# Exploring a nanobody interface on the TropA carrier domain

The nanobody covers a largely helical, hydrophobic surface, edged by loops and acidic side chains, on the carrier domain of 3-methylorcinaldehyde synthase TropA from Talaromyces stipitatus.

Target: NPKLDVLPKLITILADLVGLEPEEITINSELADIGVDSLMAMEVVTEIERVFSCSVPLDDVADVTTMSQLVRVVESIV

Starting nanobody: QVQLVESGGGLVQPGGSLRLSCAASGFTFSDYLMIWVRQAPGKGPEWIAYIHGSRVTIRDDSTKGRFTISRDNAKNTLYLQMTSLKPEDTALYYCARLGDGGFAKIYRGPGTQVTVSS

Backbone model:
Amino acid sequence: NPKLDVLPKLITILADLVGLEPEEITINSELADIGVDSLMAMEVVTEIERVFSCSVPLDDVADVTTMSQLVRVVESIV
Amino acid sequence: QVQLVESGGGLVQPGGSLRLSCAASGFTFSDYLMIWVRQAPGKGPEWIAYIHGSRVTIRDDSTKGRFTISRDNAKNTLYLQMTSLKPEDTALYYCARLGDGGFAKIYRGPGTQVTVSS
């Protein structure tokens, strides 16, 4: 099930971009707390599109503040 | 209040060029990453390019080196220079800025229509 892989892949993407270990990011993490600002947000979108071979509409990520919300957005696209 | 207003769209033949402008007000323009987004008929919106300071990222798969993003911070204006236009570039083009909390909110203008047709 491709949706079962979304969280681990997102953790890897985020950890690499913000410079954390994967264990520091959980489903409940607040994106701002782990270092995702506006520039990082676009880099995250770019990496999601590359890793999942998808197109992420910016409107779909609007109001996303937590890992669980980001997971749900990506799951709705894949 | 954040305001973004696009201009410069129009009808152009394949192979043509257009320069889009986005006038920004209500925030310190030079501090923010700015994005060009387009939405073709029957498709979802697609980011094209973004610029932060002097750093530019372009989605090469969709434009293949034909589009250039730039900004003039003294004029609070974002630009998209488009060349070698193709019918598949037909879309509503708008500029966007993200909110201060990463993905928190998307500010965008009403857009300017680009139509590429013989």
């Amino acid at each position: 099930n491709p949706k079962l892989d979304v969280l681990p892949k997102l953790i890897t993407i985020l950890a690499d971009l913000v410079g954390l270990e994967p264990e520091e990011i959980t489903i409940n993490s607040e994106l701002a707390d782990i270092g995702v600002d506006s520039l990082m947000a676009m880099e995250v979108v770019t990496e999601i599109e590359r890793v999942f071979s998808c197109s992420v509409p910016l409107d779909d990520v609007a109001d996303v503040t937590t890992m669980s919300q980001l997971v749900r957005v990506v799951e709705s696209i894949v | 209040q954040v305001q973004l207003v696009e201009s410069g769209g129009g009808l152009v033949q394949p192979g043509g060029s257009l320069r889009l402008s986005c006038a920004a007000s209500g925030f310190t323009f030079s501090d923010y990453l700015m994005i060009w987004v387009r939405q073709a008929p029957g498709k979802g919106p697609e980011w094209i390019a973004y610029i932060h300071g002097s750093r530019v990222t372009i989605r090469d798969d969709s434009t293949k080196g034909r589009f250039t993003i730039s900004r003039d911070n003294a004029k609070n204006t974002l630009y998209l220079q488009m060349t070698s236009l193709k019918p598949e570039d037909t879309a509503l083009y708008y500029c966007a800025r993200l909110g201060d909390g990463g993905f928190a909110k998307i500010y965008r203008g009403p857009g300017t229509q680009v139509t590429v047709s013989s």

All structures and changes in binding here are computed, not measured. Numbering runs sequentially along each chain. Swaps are always made in the nanobody's parent sequence, the best design so far.

## Y50F+R59Y

Q: Y50 lies against target M42 and hydrogen-bonds to T46, while R59 bonds to target E49 and S55. What does Y50F+R59Y do?

A: It ranks far worse, with no reliable binding pose. Losing the hydroxyl and the positive charge plausibly removes polar anchors.

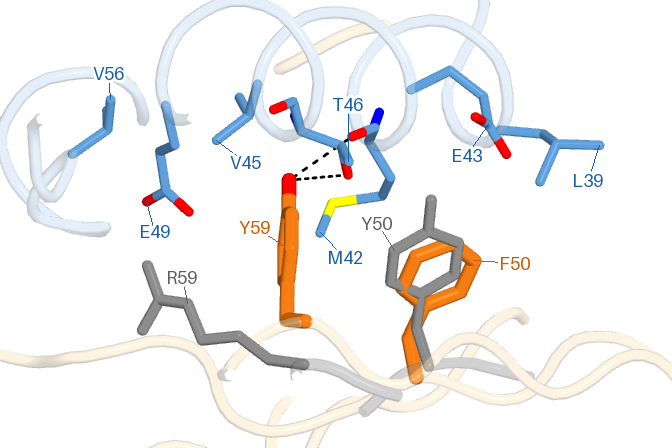
Y50F+R59Y near target M42, T46 and E49, with old side chains gray, new ones orange and target residues blue. The close-ups each come from a single predicted structure, whose polar contacts are dashed; a bond that most other predictions lack is treated as absent in the text.

## Y50F+R59G+G99P

Q: G99's backbone hydrogen-bonds to target S38. What if G99P joins Y50F+R59G?

A: This variant is predicted to bind far worse and cannot be placed confidently. The same polar groups are missing, and proline may also constrain CDR3.

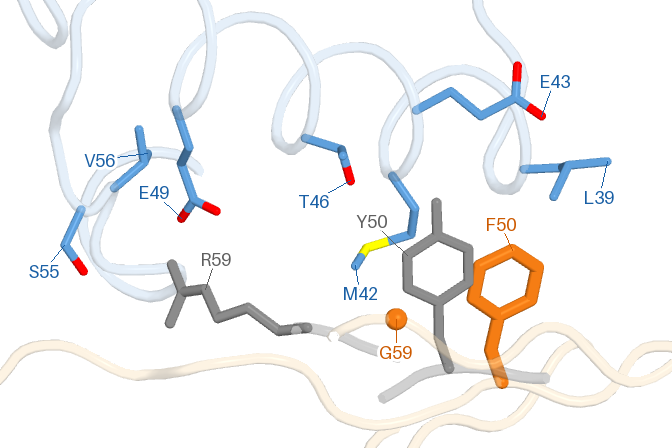
Y50F+R59G near target T46, E49 and S55.

## F103L+A104R

Q: In CDR3, F103 sits among target L31, A41, V44, V45, V61 and V64, while A104 skims target A62 to V64. How does F103L+A104R fare?

A: It is far inferior by the score, and its pose is uncertain. Leucine may underfill the pocket, or arginine may crowd its rim.

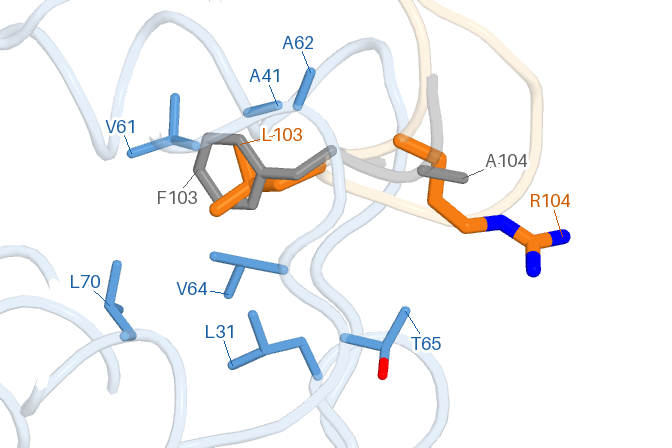
F103L+A104R near target L31, A41 and V64.

## G99R+F103Y

Q: With G99 bonded to target S38 and F103 in that pocket, what comes of G99R+F103Y?

A: The pair is predicted to be very damaging. R99 keeps the backbone bond, but Y103 finds no lasting contact, perhaps because its hydroxyl suits the nonpolar pocket poorly.

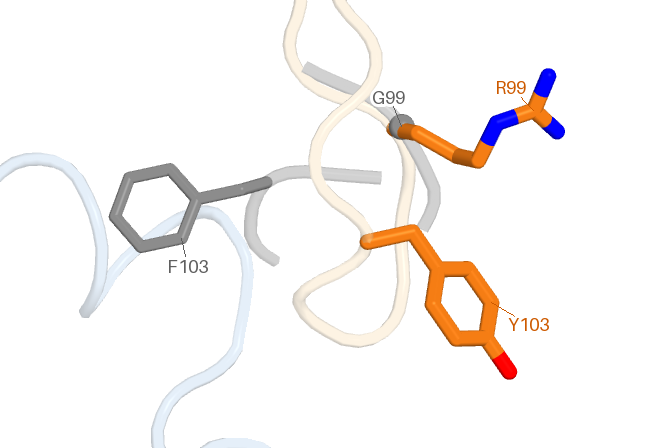
G99R+F103Y, with the old binder laid onto the new pose and no target residue close enough to draw.

## R55K+A104G+I106L

Q: R55 pairs with target E43, A104 grazes the target, and I106 meets target L58 and A62. What about R55K+A104G+I106L?

A: It ranks better and becomes the parent sequence. K55 keeps the salt bridge, G104 gains a backbone bond to target D63, and L106 rests on target L58 and D59. Glycine may let the backbones approach, though no swap is tested alone.

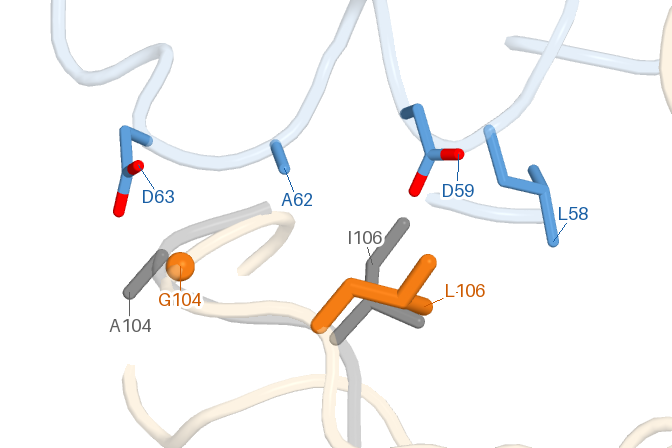
A104G+I106L near target L58, D59 and D63.

## I35F+L98H

Q: I35 in CDR1 touches target M42 and L58, and L98 in CDR3 touches target S38 and M42. What follows from I35F+L98H?

A: Predicted binding is far worse. F35 retains target L58 and H98 retains target S38, but both lose M42. That lost hydrophobic packing probably outweighs a new backbone bond from G104 to target A62.

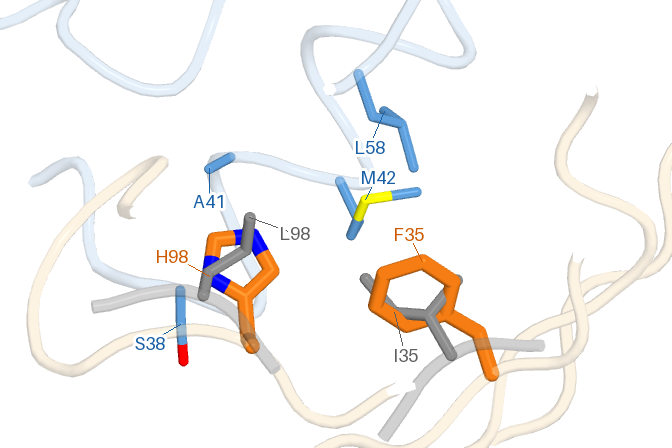
I35F+L98H near target S38, M42 and L58.

## Y50Q+G99N

Q: Y50 contacts target M42 and T46, and G99 bonds to target S38. How does Y50Q+G99N compare?

A: It ranks far worse, without a dependable pose. Glutamine can hydrogen-bond but may not replace the ring's packing against methionine.

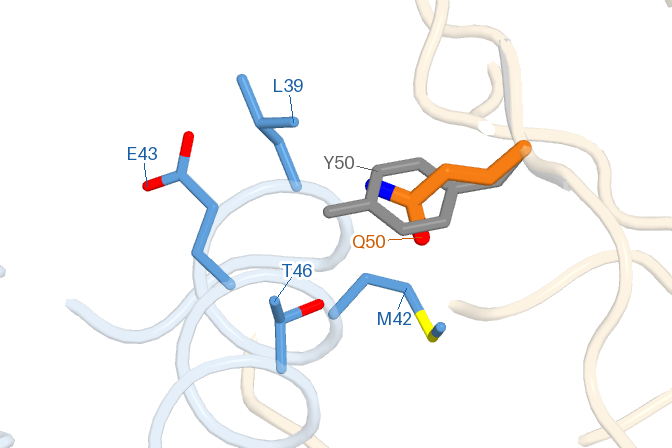
Y50Q laid onto the earlier design's pose, near target M42 and T46.

## Y32D+H52L

Q: Y32 in CDR1 has no lasting contact, and H52 in CDR2 leans on target L39. What does Y32D+H52L bring?

A: It is superior by the score and is carried forward. L52 contacts target L39, plausibly a better hydrophobic match, and D32 brushes it. CDR3 also adjusts: G102 and F103 gain backbone bonds to target S38 and V64, respectively. L98 trades target S38 and M42 for A62, and F103 leaves target V45.

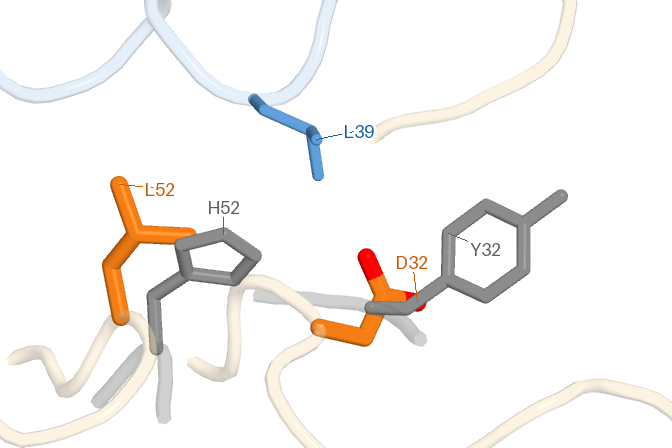
Y32D+H52L beside target L39.

## T57R+G99Y

Q: T57 makes no steady contact, and G99 now only brushes target S38. Where does T57R+G99Y rank?

A: It ranks worse. R57 forms a salt bridge with target E43, but I35 loses target M42 and L52 loses target L39. The new contacts may not repay the lost packing.

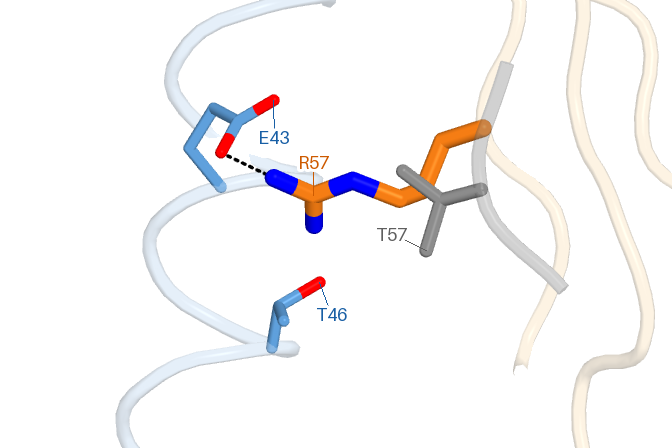
T57R near target E43 and T46.

## F103V+K105R

Q: F103's pocket now includes target V36 and L70, while K105 grazes target D63. What happens with F103V+K105R?

A: The variant is predicted to bind far worse. V103 reaches only target V64, and R105 skims target A62. Valine seems too short for the pocket.

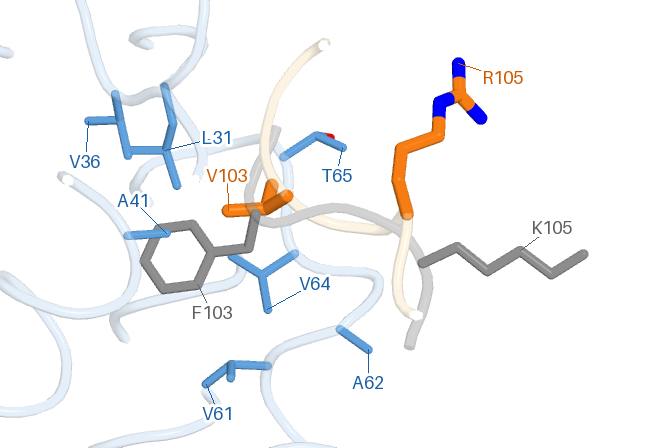
F103V+K105R near target L31, A62 and V64.

## R59H+K105Y

Q: R59 forms a salt bridge with target E49, and K105 lies near target D63. What is the effect of R59H+K105Y?

A: The score puts it far below the parent sequence, and no trustworthy pose emerges. Removing positive charges beside acidic residues is a likely cost.

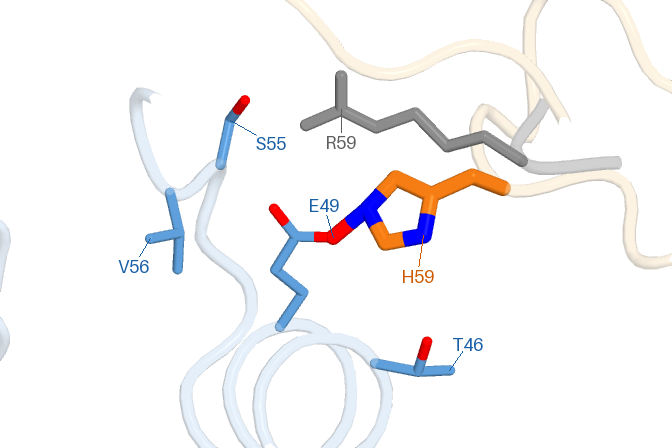
R59H near target T46 and E49.

## G99Y+D100G

Q: G99 and D100 both touch target S38 lightly. How does G99Y+D100G do?

A: It is predicted to be advantageous, and both swaps are kept. Y99 only grazes target S38, but G100's backbone hydrogen-bonds to it, and K105 gains a salt bridge with target D63. Glycine may ease the turn while removing a negative charge near an acidic surface. G99Y ranks worse alongside T57R, so its partner swap appears to matter.

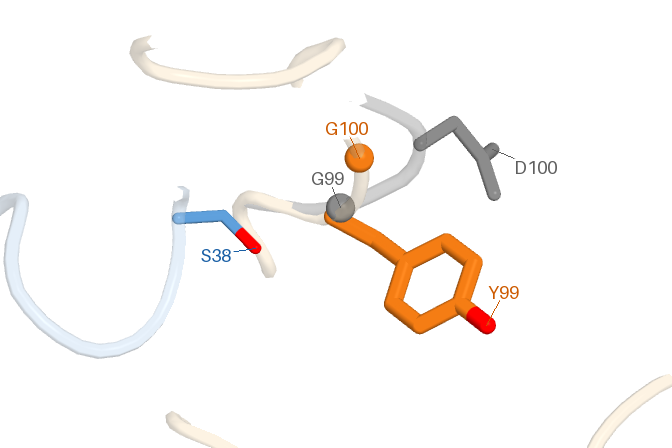
G99Y+D100G beside target S38.

## G102N+F103Y+L106W

Q: G102 bonds to the target backbone at V36 and S38, F103 fills the pocket, and L106 meets target L58 and D59. What about G102N+F103Y+L106W?

A: It ranks far worse, with its placement unresolved. Each swap adds bulk to a closely fitted loop, so any could be responsible.

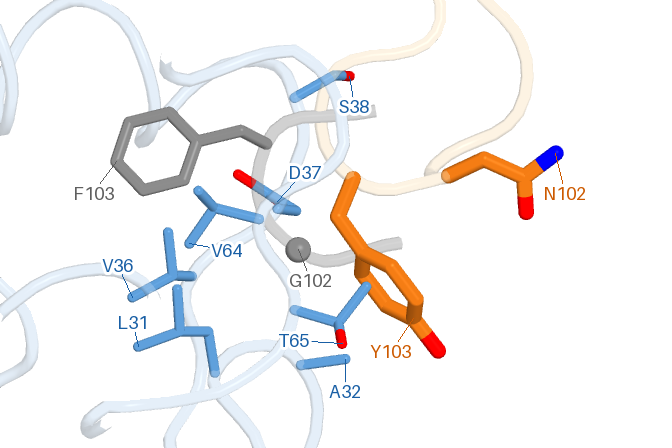
G102N+F103Y near target V36, S38 and V64.

## Y50R+F103V

Q: Y50 covers target M42, and F103 occupies the pocket. What does Y50R+F103V yield?

A: Binding is predicted to be far worse, and the pose is unreliable. Removing both rings probably costs hydrophobic packing.

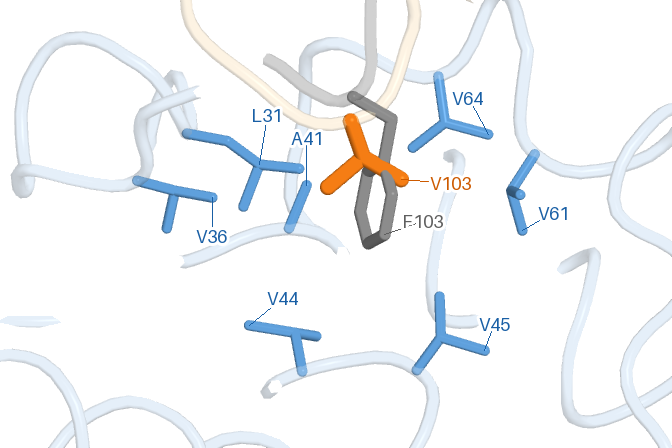
F103V among target L31, A41, V44 and V61.

## Y99L+G100L

Q: Y99 skims target S38, and G100 hydrogen-bonds to it. How does Y99L+G100L turn out?

A: It is far inferior by the score. Both leucines merely brush target S38, the bonds to it from positions 98 and 100 disappear, and K105 loses its salt bridge, although R108 gains one with target D59. The turn may need glycine's flexibility.

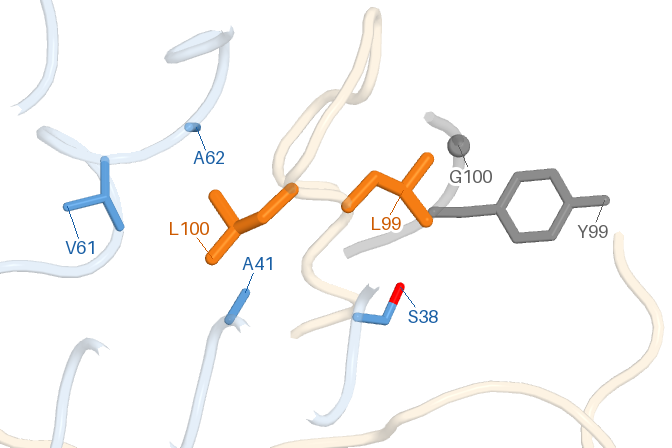
Y99L+G100L near target S38 and A62, with the old binder laid onto the new pose.

## D31W+K105H

Q: D31 grazes target L39, and K105 pairs with target D63. What results from D31W+K105H?

A: The swaps are predicted to be very damaging. W31 finds no stable contact, H105 replaces the salt bridge with a hydrogen bond, and G100 loses a bond to target S38. Histidine's mostly neutral ring may suit aspartate less well.

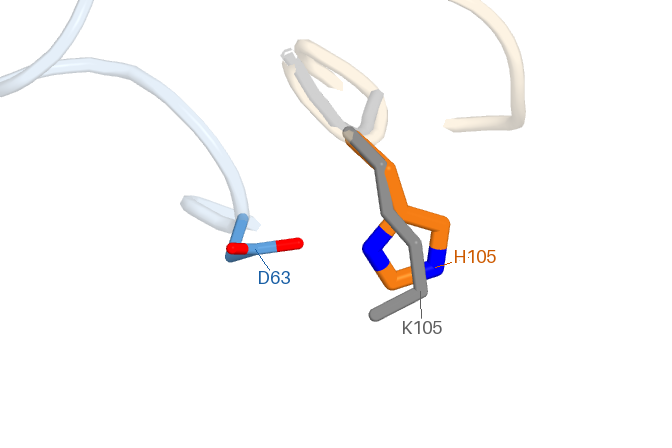
K105H beside target D63.

## The resulting design

The best design carries Y32D+H52L+R55K+G99Y+D100G+A104G+I106L. It ranks far better than the start and has a confidently predicted interface.

Final nanobody: QVQLVESGGGLVQPGGSLRLSCAASGFTFSDDLMIWVRQAPGKGPEWIAYILGSKVTIRDDSTKGRFTISRDNAKNTLYLQMTSLKPEDTALYYCARLYGGGFGKLYRGPGTQVTVSS

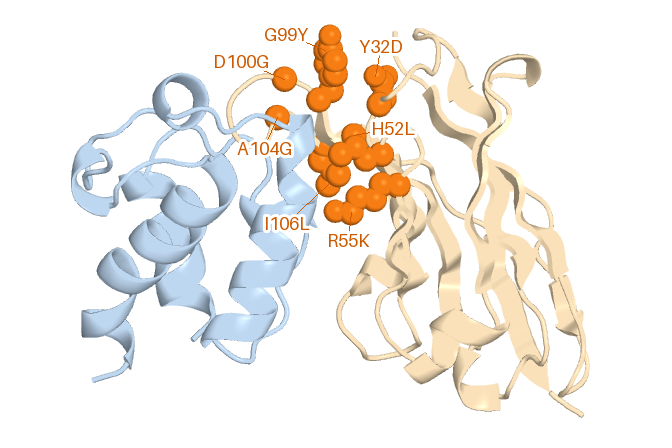
The final complex, with the target pale blue, the binder pale orange and changed side chains as orange spheres.

## What the target wants

The predictions favor phenylalanine at binder position 103, in the pocket lined by target L31, A41, V44, V61, V64 and L70. Nearby, they favor glycines at 100, 102 and 104, whose backbones bond to target V36, S38 and D63.

Hydrophobic and aromatic side chains suit the helical face: binder L33, I35, W47 and Y50 cover target M42, L52 meets target L39, and L106 meets target L58. At the edges, positive K55, R59 and K105 pair with target E43, E49 and D63, respectively.

The predictions argue against shrinking F103 or giving it a hydroxyl, replacing Y50, enlarging G100 or G102, losing packing on target M42, and removing the charge at binder 59 or 105. Because every variant combines swaps, these preferences for single positions remain inferences.